# Mutating a nanobody against a Neisseriaceae phage associated protein

The target is a phage associated protein from Neisseriaceae, and the sequence used may be one domain of it. Its binding site is mostly helical, with a small contribution from a loop.

Target sequence: MHTFDLTWGLPHNGRTCRRAVLRPLTIGGELAAIAEIDELPPLADDAAASAQTERGVRETLIYWSHQISIEGVPPDVLTADYLMDNLVSEDYKQILGEMAILVKKSTAASDGHAPDETAAQAETGA

Starting nanobody: QVQLQESGGGLVQAGGSLRLSCTASGRTLGVNFRGWFRQAPGKEREFVATVSMLVDFTDYADSVKGRFTISRDNAKNTVYLQMNSLKPEDTAVYYCAAASLLADLLLGEKVYWGQGTQVTVSS

Predicted starting complex, target first:
């Protein structure tokens, strides 16, 4: 689990929601994401670069919708379409960086070394 | 199916530089993260660097940060690894990697692999 604040945040019910939690993708979340991607219209191998970029981003957001939660945004609102419409590019790149941190914590744990709790302290200042 | 071809490996003195290239061909649609892994004799394959083909994003293993730079040229479907200040411990076979998801690339799971190129850093 990895917690951070989005720079720009996401809108819900007139508020800007910034507190994000990233979790490792579950087997169920992965299968759900694959099923959602399978429902997307086919994209030709020679599609325009802009269409390829949009599809790449959309597929990424589908996976993220199954492993990101945002404080103040209900899970059933936090869809790939919601993210496509509301997640600014700077925050998208921020999430990529935080995802890399999450994955590195996973590999450190699988090597038999627990993350340093004092250095990797969760955001507890509620 | 994606095919990856590495080039640029070789023998170099400690402190020297090398630039690796990796060109992707075949069905690259949706395969939007590229990167490098390396494997030294008797060790497990380890992550080195990744770049997004879609946005301005890179990430590095701590052991190479500040010395190695990954870059891309989308028109050529090619990524580069500039390796500076090389050390004997950088000696390894370097593998180009490609994946649809950042997490897959970083873990080395569901990855298309190149055949590898040898980098040898003599002391």

Residues are numbered sequentially along each chain, without an antibody numbering scheme. All structures and binding effects were computed rather than measured. Each candidate was made from the incumbent, the best design up to that point, and compared with it.

## Asp56→Phe

Asp56→Phe in CDR2 probably made a worse binder, according to the prediction. Both side chains only grazed target Lys93, and the binder shifted. The ring found nothing new to pack against, and losing a negative charge near a lysine may have hurt.

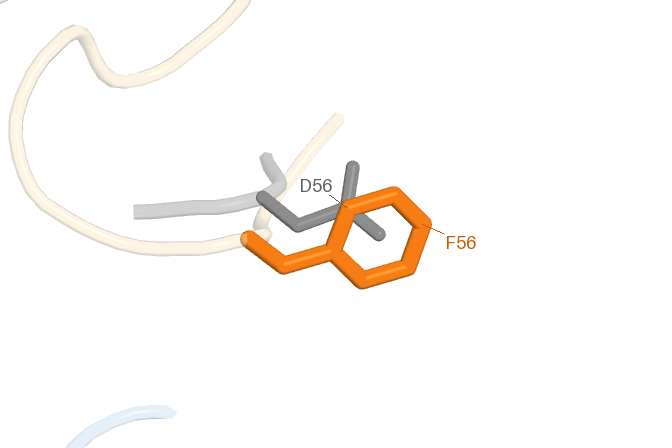
Asp56→Phe, with no target residue near enough to draw; close-ups show old side chains in gray, new ones in orange and target residues in blue. The close-ups each come from a single predicted structure, whose polar contacts are dashed; some don't hold up in repeat predictions, and the text doesn't count them.

## Leu54→Tyr and Leu106→Trp

With Leu54→Tyr and Leu106→Trp applied, predicted binding weakened greatly. In CDR2, Leu54 had rested on target Gly56 and Val57, whereas tyrosine met Thr53, Val57 and Tyr92. In CDR3, Leu106 had covered target Ala100 and Val103, whereas tryptophan met Val103 and Lys104. The binder adopted a different pose, suggesting that one or both rings were too bulky.

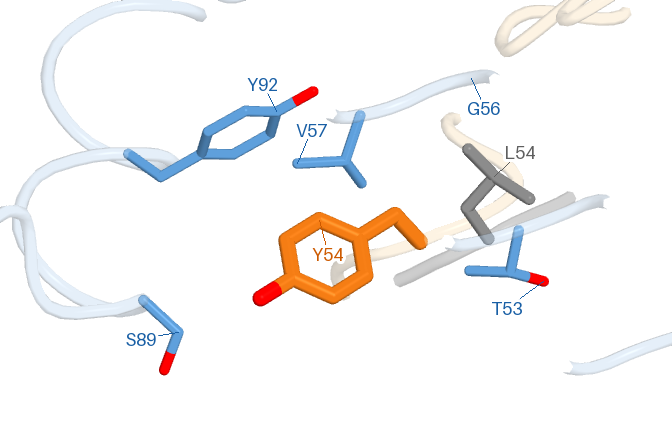
Leu54→Tyr with target Thr53, Gly56, Val57 and Tyr92.

## Leu102→Val and Leu106→Phe

The short version for Leu102→Val with Leu106→Phe: much worse predicted binding. Shortening CDR3 residue 102 moved its contact from target Leu96 to Met99, while Phe106 kept target Ala100 and Val103 and added Lys104. The pose shifted, and the backbone of binder Tyr60 lost its hydrogen bond to that lysine. Either mutation could have been responsible.

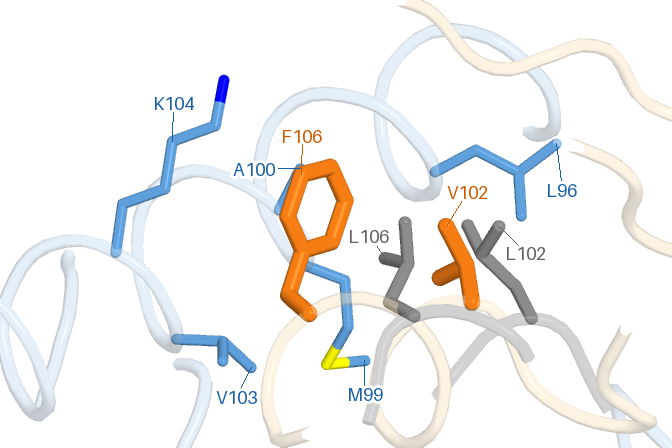
Leu102→Val and Leu106→Phe with target Leu96, Met99, Ala100, Val103 and Lys104.

## Val55→Leu

Val55→Leu sharply weakened modelled binding. The CDR2 valine had packed against target Tyr92 and Lys93, but leucine kept only Tyr92 as the binder moved. The compact valine apparently fitted a spot that a longer side chain could not.

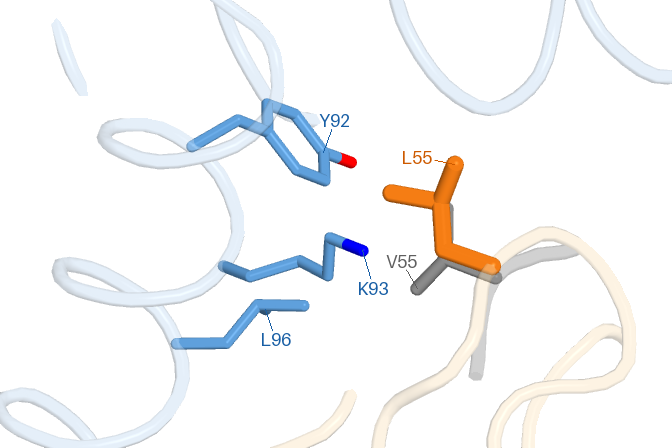
Val55→Leu with target Tyr92, Lys93 and Leu96.

## Leu101→Tyr

The Leu101→Tyr candidate was predicted to bind better and became the incumbent. Like leucine, the CDR3 tyrosine packed against target Tyr63, but it also hydrogen-bonded to target Glu59. Combining packing with a polar bond plausibly outweighed the contact between binder Phe33 and target Leu96, which was lost as the pose shifted.

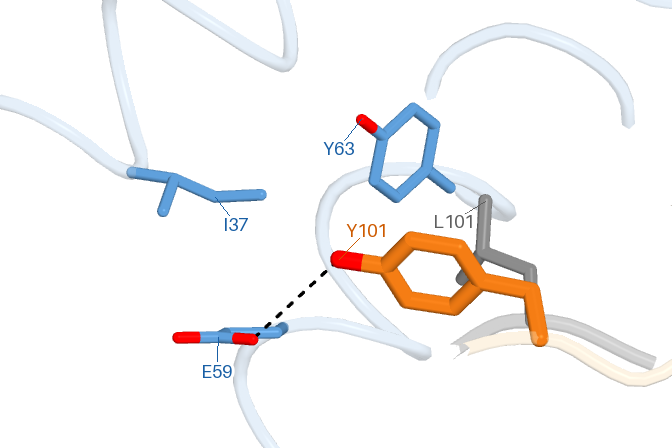
Leu101→Tyr with target Ile37, Glu59 and Tyr63.

## Leu105→Phe

With Leu105→Phe, binding was expected to increase, and the mutation was carried forward. Neither side chain at this CDR3 position touched the target consistently. The binder shifted, bringing its framework Phe47 against target Lys104 and taking its Val55 away from target Lys93. The benefit may have come indirectly through loop shape, but the contacts did not settle this.

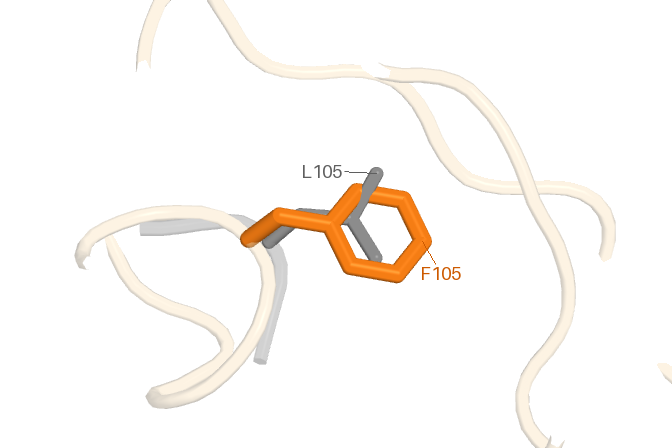
Leu105→Phe, with no target residue near enough to draw.

## Phe57→His and Tyr101→Gly

Phe57→His with Tyr101→Gly was predicted to give a far worse binder. In CDR2, Phe57 had covered target Leu96 and Gly97, while histidine kept only Leu96. Glycine gave up the tyrosine's contacts with target Glu59 and Tyr63. The shifted binder gained some packing elsewhere, but its Phe47 and Tyr60 let go of target Lys104. The cost could not be divided between the mutations.

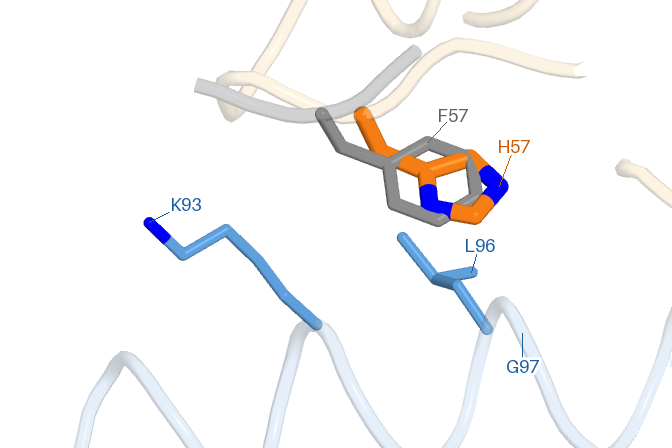
Phe57→His with target Lys93, Leu96 and Gly97.

## Tyr101→Asn

When Tyr101→Asn was applied, predicted binding stayed about the same, so tyrosine was retained. Asparagine left target Glu59 and Tyr63 for Gly125 and Ala126 at the target's C-terminus. In the shifted pose, binder Leu29 lost target Gln52, while binder Phe33 and Leu54 regained target Leu96 and Val57, respectively. These gains may have offset the losses, although contacts with a chain end deserve caution.

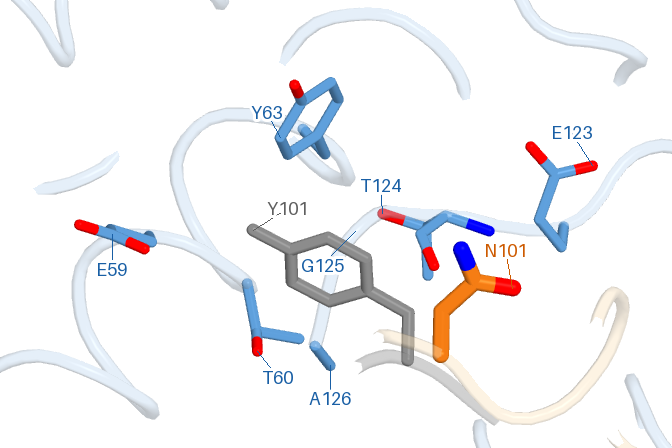
Tyr101→Asn with target Glu59, Tyr63, Gly125 and Ala126.

## Leu54→Phe

For Leu54→Phe, the prediction was worse binding. Leucine lay on target Thr53 and Gly56 in the incumbent. Phenylalanine touched Thr53, Val57 and Tyr92, and the binder moved, trading contacts elsewhere. Like the earlier tyrosine, this ring left Gly56, suggesting that aromatic bulk prevented a close approach to the helix.

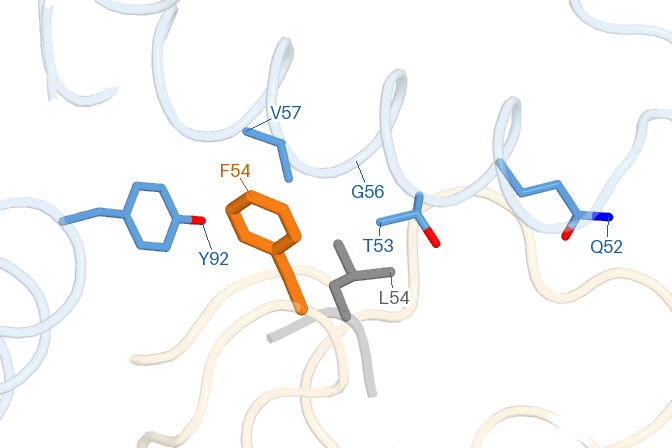
Leu54→Phe with target Thr53, Gly56, Val57 and Tyr92.

## Phe57→Leu

Phe57→Leu greatly weakened binding in the prediction. The complex could not be modelled reliably, so leucine's contacts remained unknown. Glycine leaves an exposed patch on a helix, and phenylalanine's flat ring may have covered target Gly97 and neighboring Leu96 in a way that a branched chain could not.

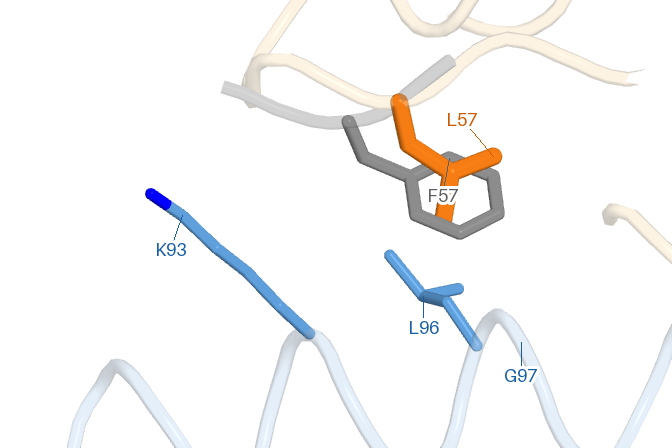
Phe57→Leu with target Lys93, Leu96 and Gly97.

## Arg34→Met and Leu54→Asn

The candidate carrying Arg34→Met and Leu54→Asn was predicted to bind better and became the incumbent. CDR1 position 34 had no stable target contact before or after, and Asn54 kept leucine's contacts with target Thr53 and Gly56.

The gains appeared elsewhere as the pose shifted. Binder Asn32 packed against target Gly56 and hydrogen-bonded to Glu59, which binder Tyr101 released. Binder Phe33 returned to target Leu96. The pair may have let CDR1 settle closer, but neither mutation was tested alone.

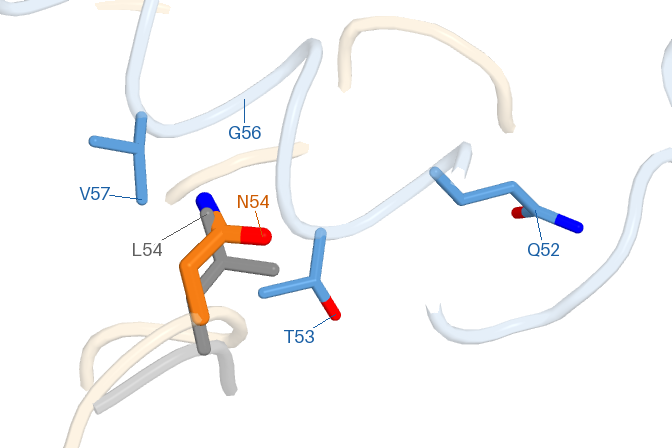
Leu54→Asn with target Gln52, Thr53, Gly56 and Val57.

## Phe57→Met and Leu102→Phe

With Phe57→Met and Leu102→Phe together, binding was expected to decrease. Methionine held target Leu96 but lost Gly97. Phe102 kept leucine's contacts, now target Leu96 and Met99, and added Ala100, while binder Tyr101 also gained packing. The extra contacts may not have repaid uncovering Gly97, though the larger residue at 102 could itself have hurt.

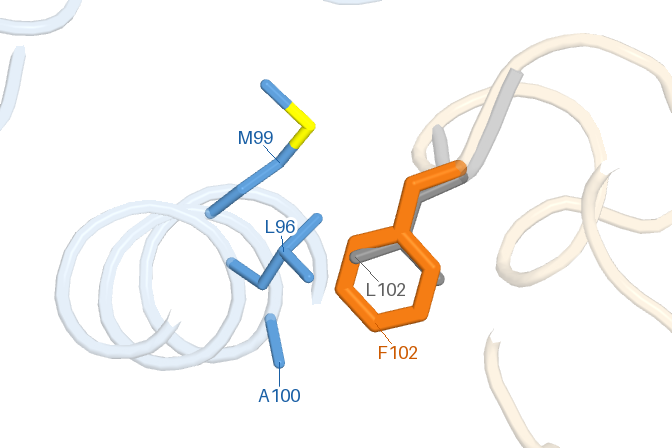
Leu102→Phe with target Leu96, Met99 and Ala100.

## Asp59→Leu and Tyr101→Val

Asp59→Leu with Tyr101→Val was expected to make a worse binder. The CDR2 aspartate had formed a salt bridge with target Lys104, whereas leucine only brushed Ala100, Gln121 and Ala122. Tyr101 had by now packed against target Tyr63 and Trp64 and hydrogen-bonded to Trp64 and Gln67; valine kept only Tyr63. The pose shifted, and binder Asn32 lost its bond to target Glu59. Both mutations removed polar interactions, so either could explain the decline.

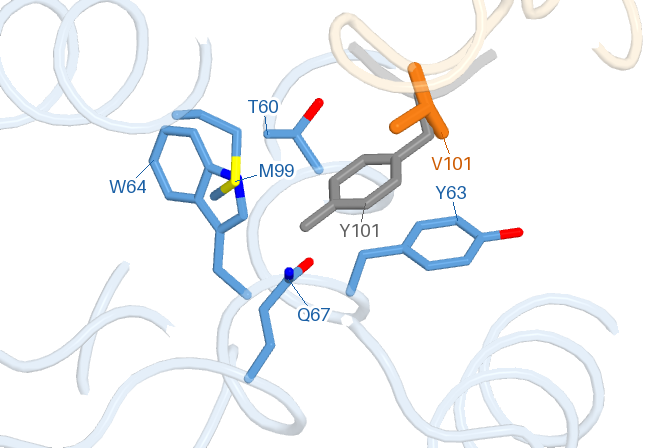
Tyr101→Val with target Tyr63, Trp64, Gln67 and Met99.

## Phe57→Ile

When Phe57→Ile was applied, modelled binding weakened. Isoleucine kept target Leu96 but exchanged Gly97 for Lys93. Because this mutation came alone, it supported the inference that hydrophobicity was not enough here without the ring's shape.

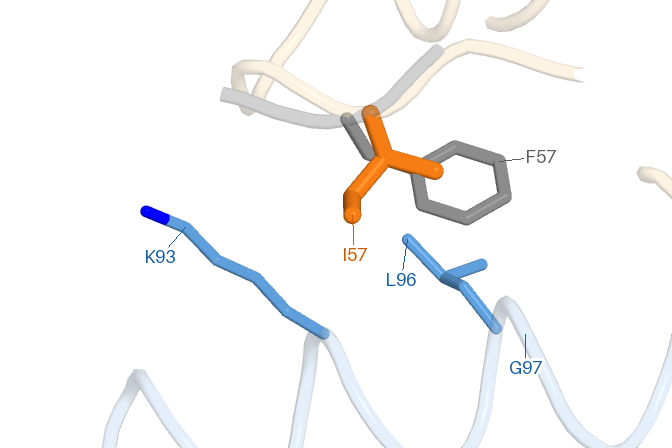
Phe57→Ile with target Lys93, Leu96 and Gly97.

## Leu107→Gln

The short version for Leu107→Gln: little predicted change, so leucine stayed. Both CDR3 side chains packed against target Val103. Glutamine's methylene groups may have supplied enough nonpolar surface to maintain that contact.

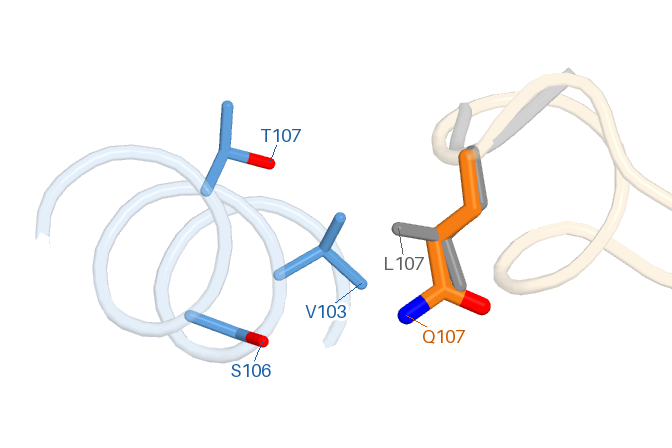
Leu107→Gln with target Val103, Ser106 and Thr107.

## Tyr101→Pro

Tyr101→Pro severely weakened predicted binding. Proline made no lasting target contact, abandoning Tyr63, Trp64 and Gln67, and binder Asn32 left target Gly56 as the pose moved. Proline cannot donate hydrogen bonds, and its rigid backbone may also have distorted CDR3.

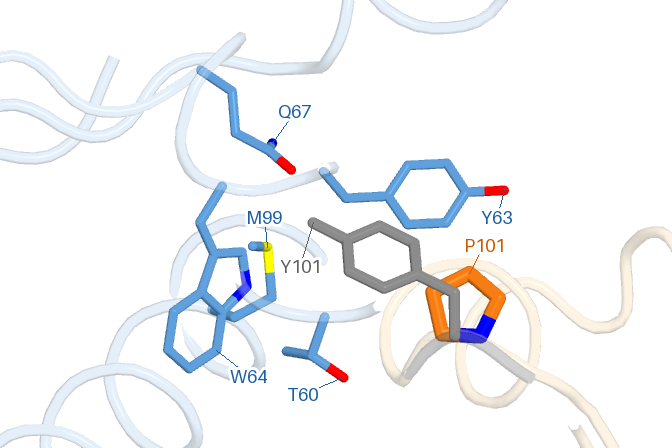
Tyr101→Pro with target Tyr63, Trp64, Gln67 and Met99.

## The resulting design

The best design carried Arg34→Met, Leu54→Asn, Leu101→Tyr and Leu105→Phe. It was predicted to bind far better than the starting nanobody, with a confidently modelled interface.

Final nanobody: QVQLQESGGGLVQAGGSLRLSCTASGRTLGVNFMGWFRQAPGKEREFVATVSMNVDFTDYADSVKGRFTISRDNAKNTVYLQMNSLKPEDTAVYYCAAASYLADFLLGEKVYWGQGTQVTVSS

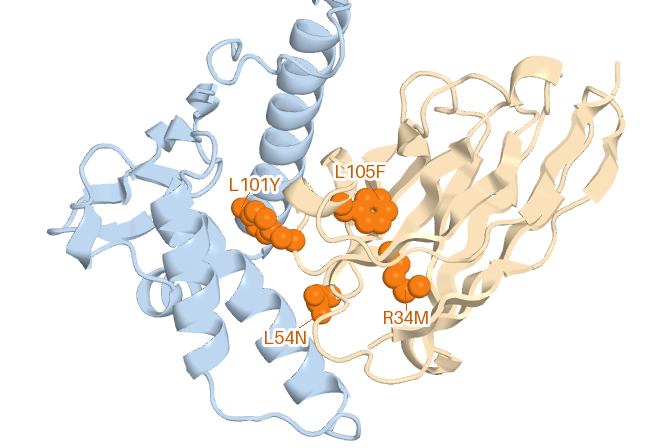
The final complex, with the target in pale blue, the binder in pale orange and side chains that differ from the start as orange spheres.

## What this target wants from a binder

The predictions favored close nonpolar packing along the target helix running from Tyr92 to Lys104. Binder Phe57 covered Leu96 and Gly97, and every candidate replacing it fared worse. Compact Val55 suited target Tyr92 and Lys93. Binder leucines 102 and 106 covered target Leu96, Met99, Ala100 and Val103, although their alternatives were tested only in pairs. Position 107 tolerated a polar side chain.

On the target's Thr53–Gln67 stretch, the predictions favored a modest side chain at binder position 54 and a hydrogen-bonding one at 101, where tyrosine engaged Tyr63, Trp64 and Gln67 and asparagine did about as well through other contacts. The best design also retained salt bridges from binder Asp59 to target Lys104 and from binder Lys110 to target Glu30. Positions without steady target contact mattered too, as binder Phe105 showed.

The predictions argued against rings at binder positions 54 and 56, a longer chain at 55, loss of the ring at 57 and proline at 101.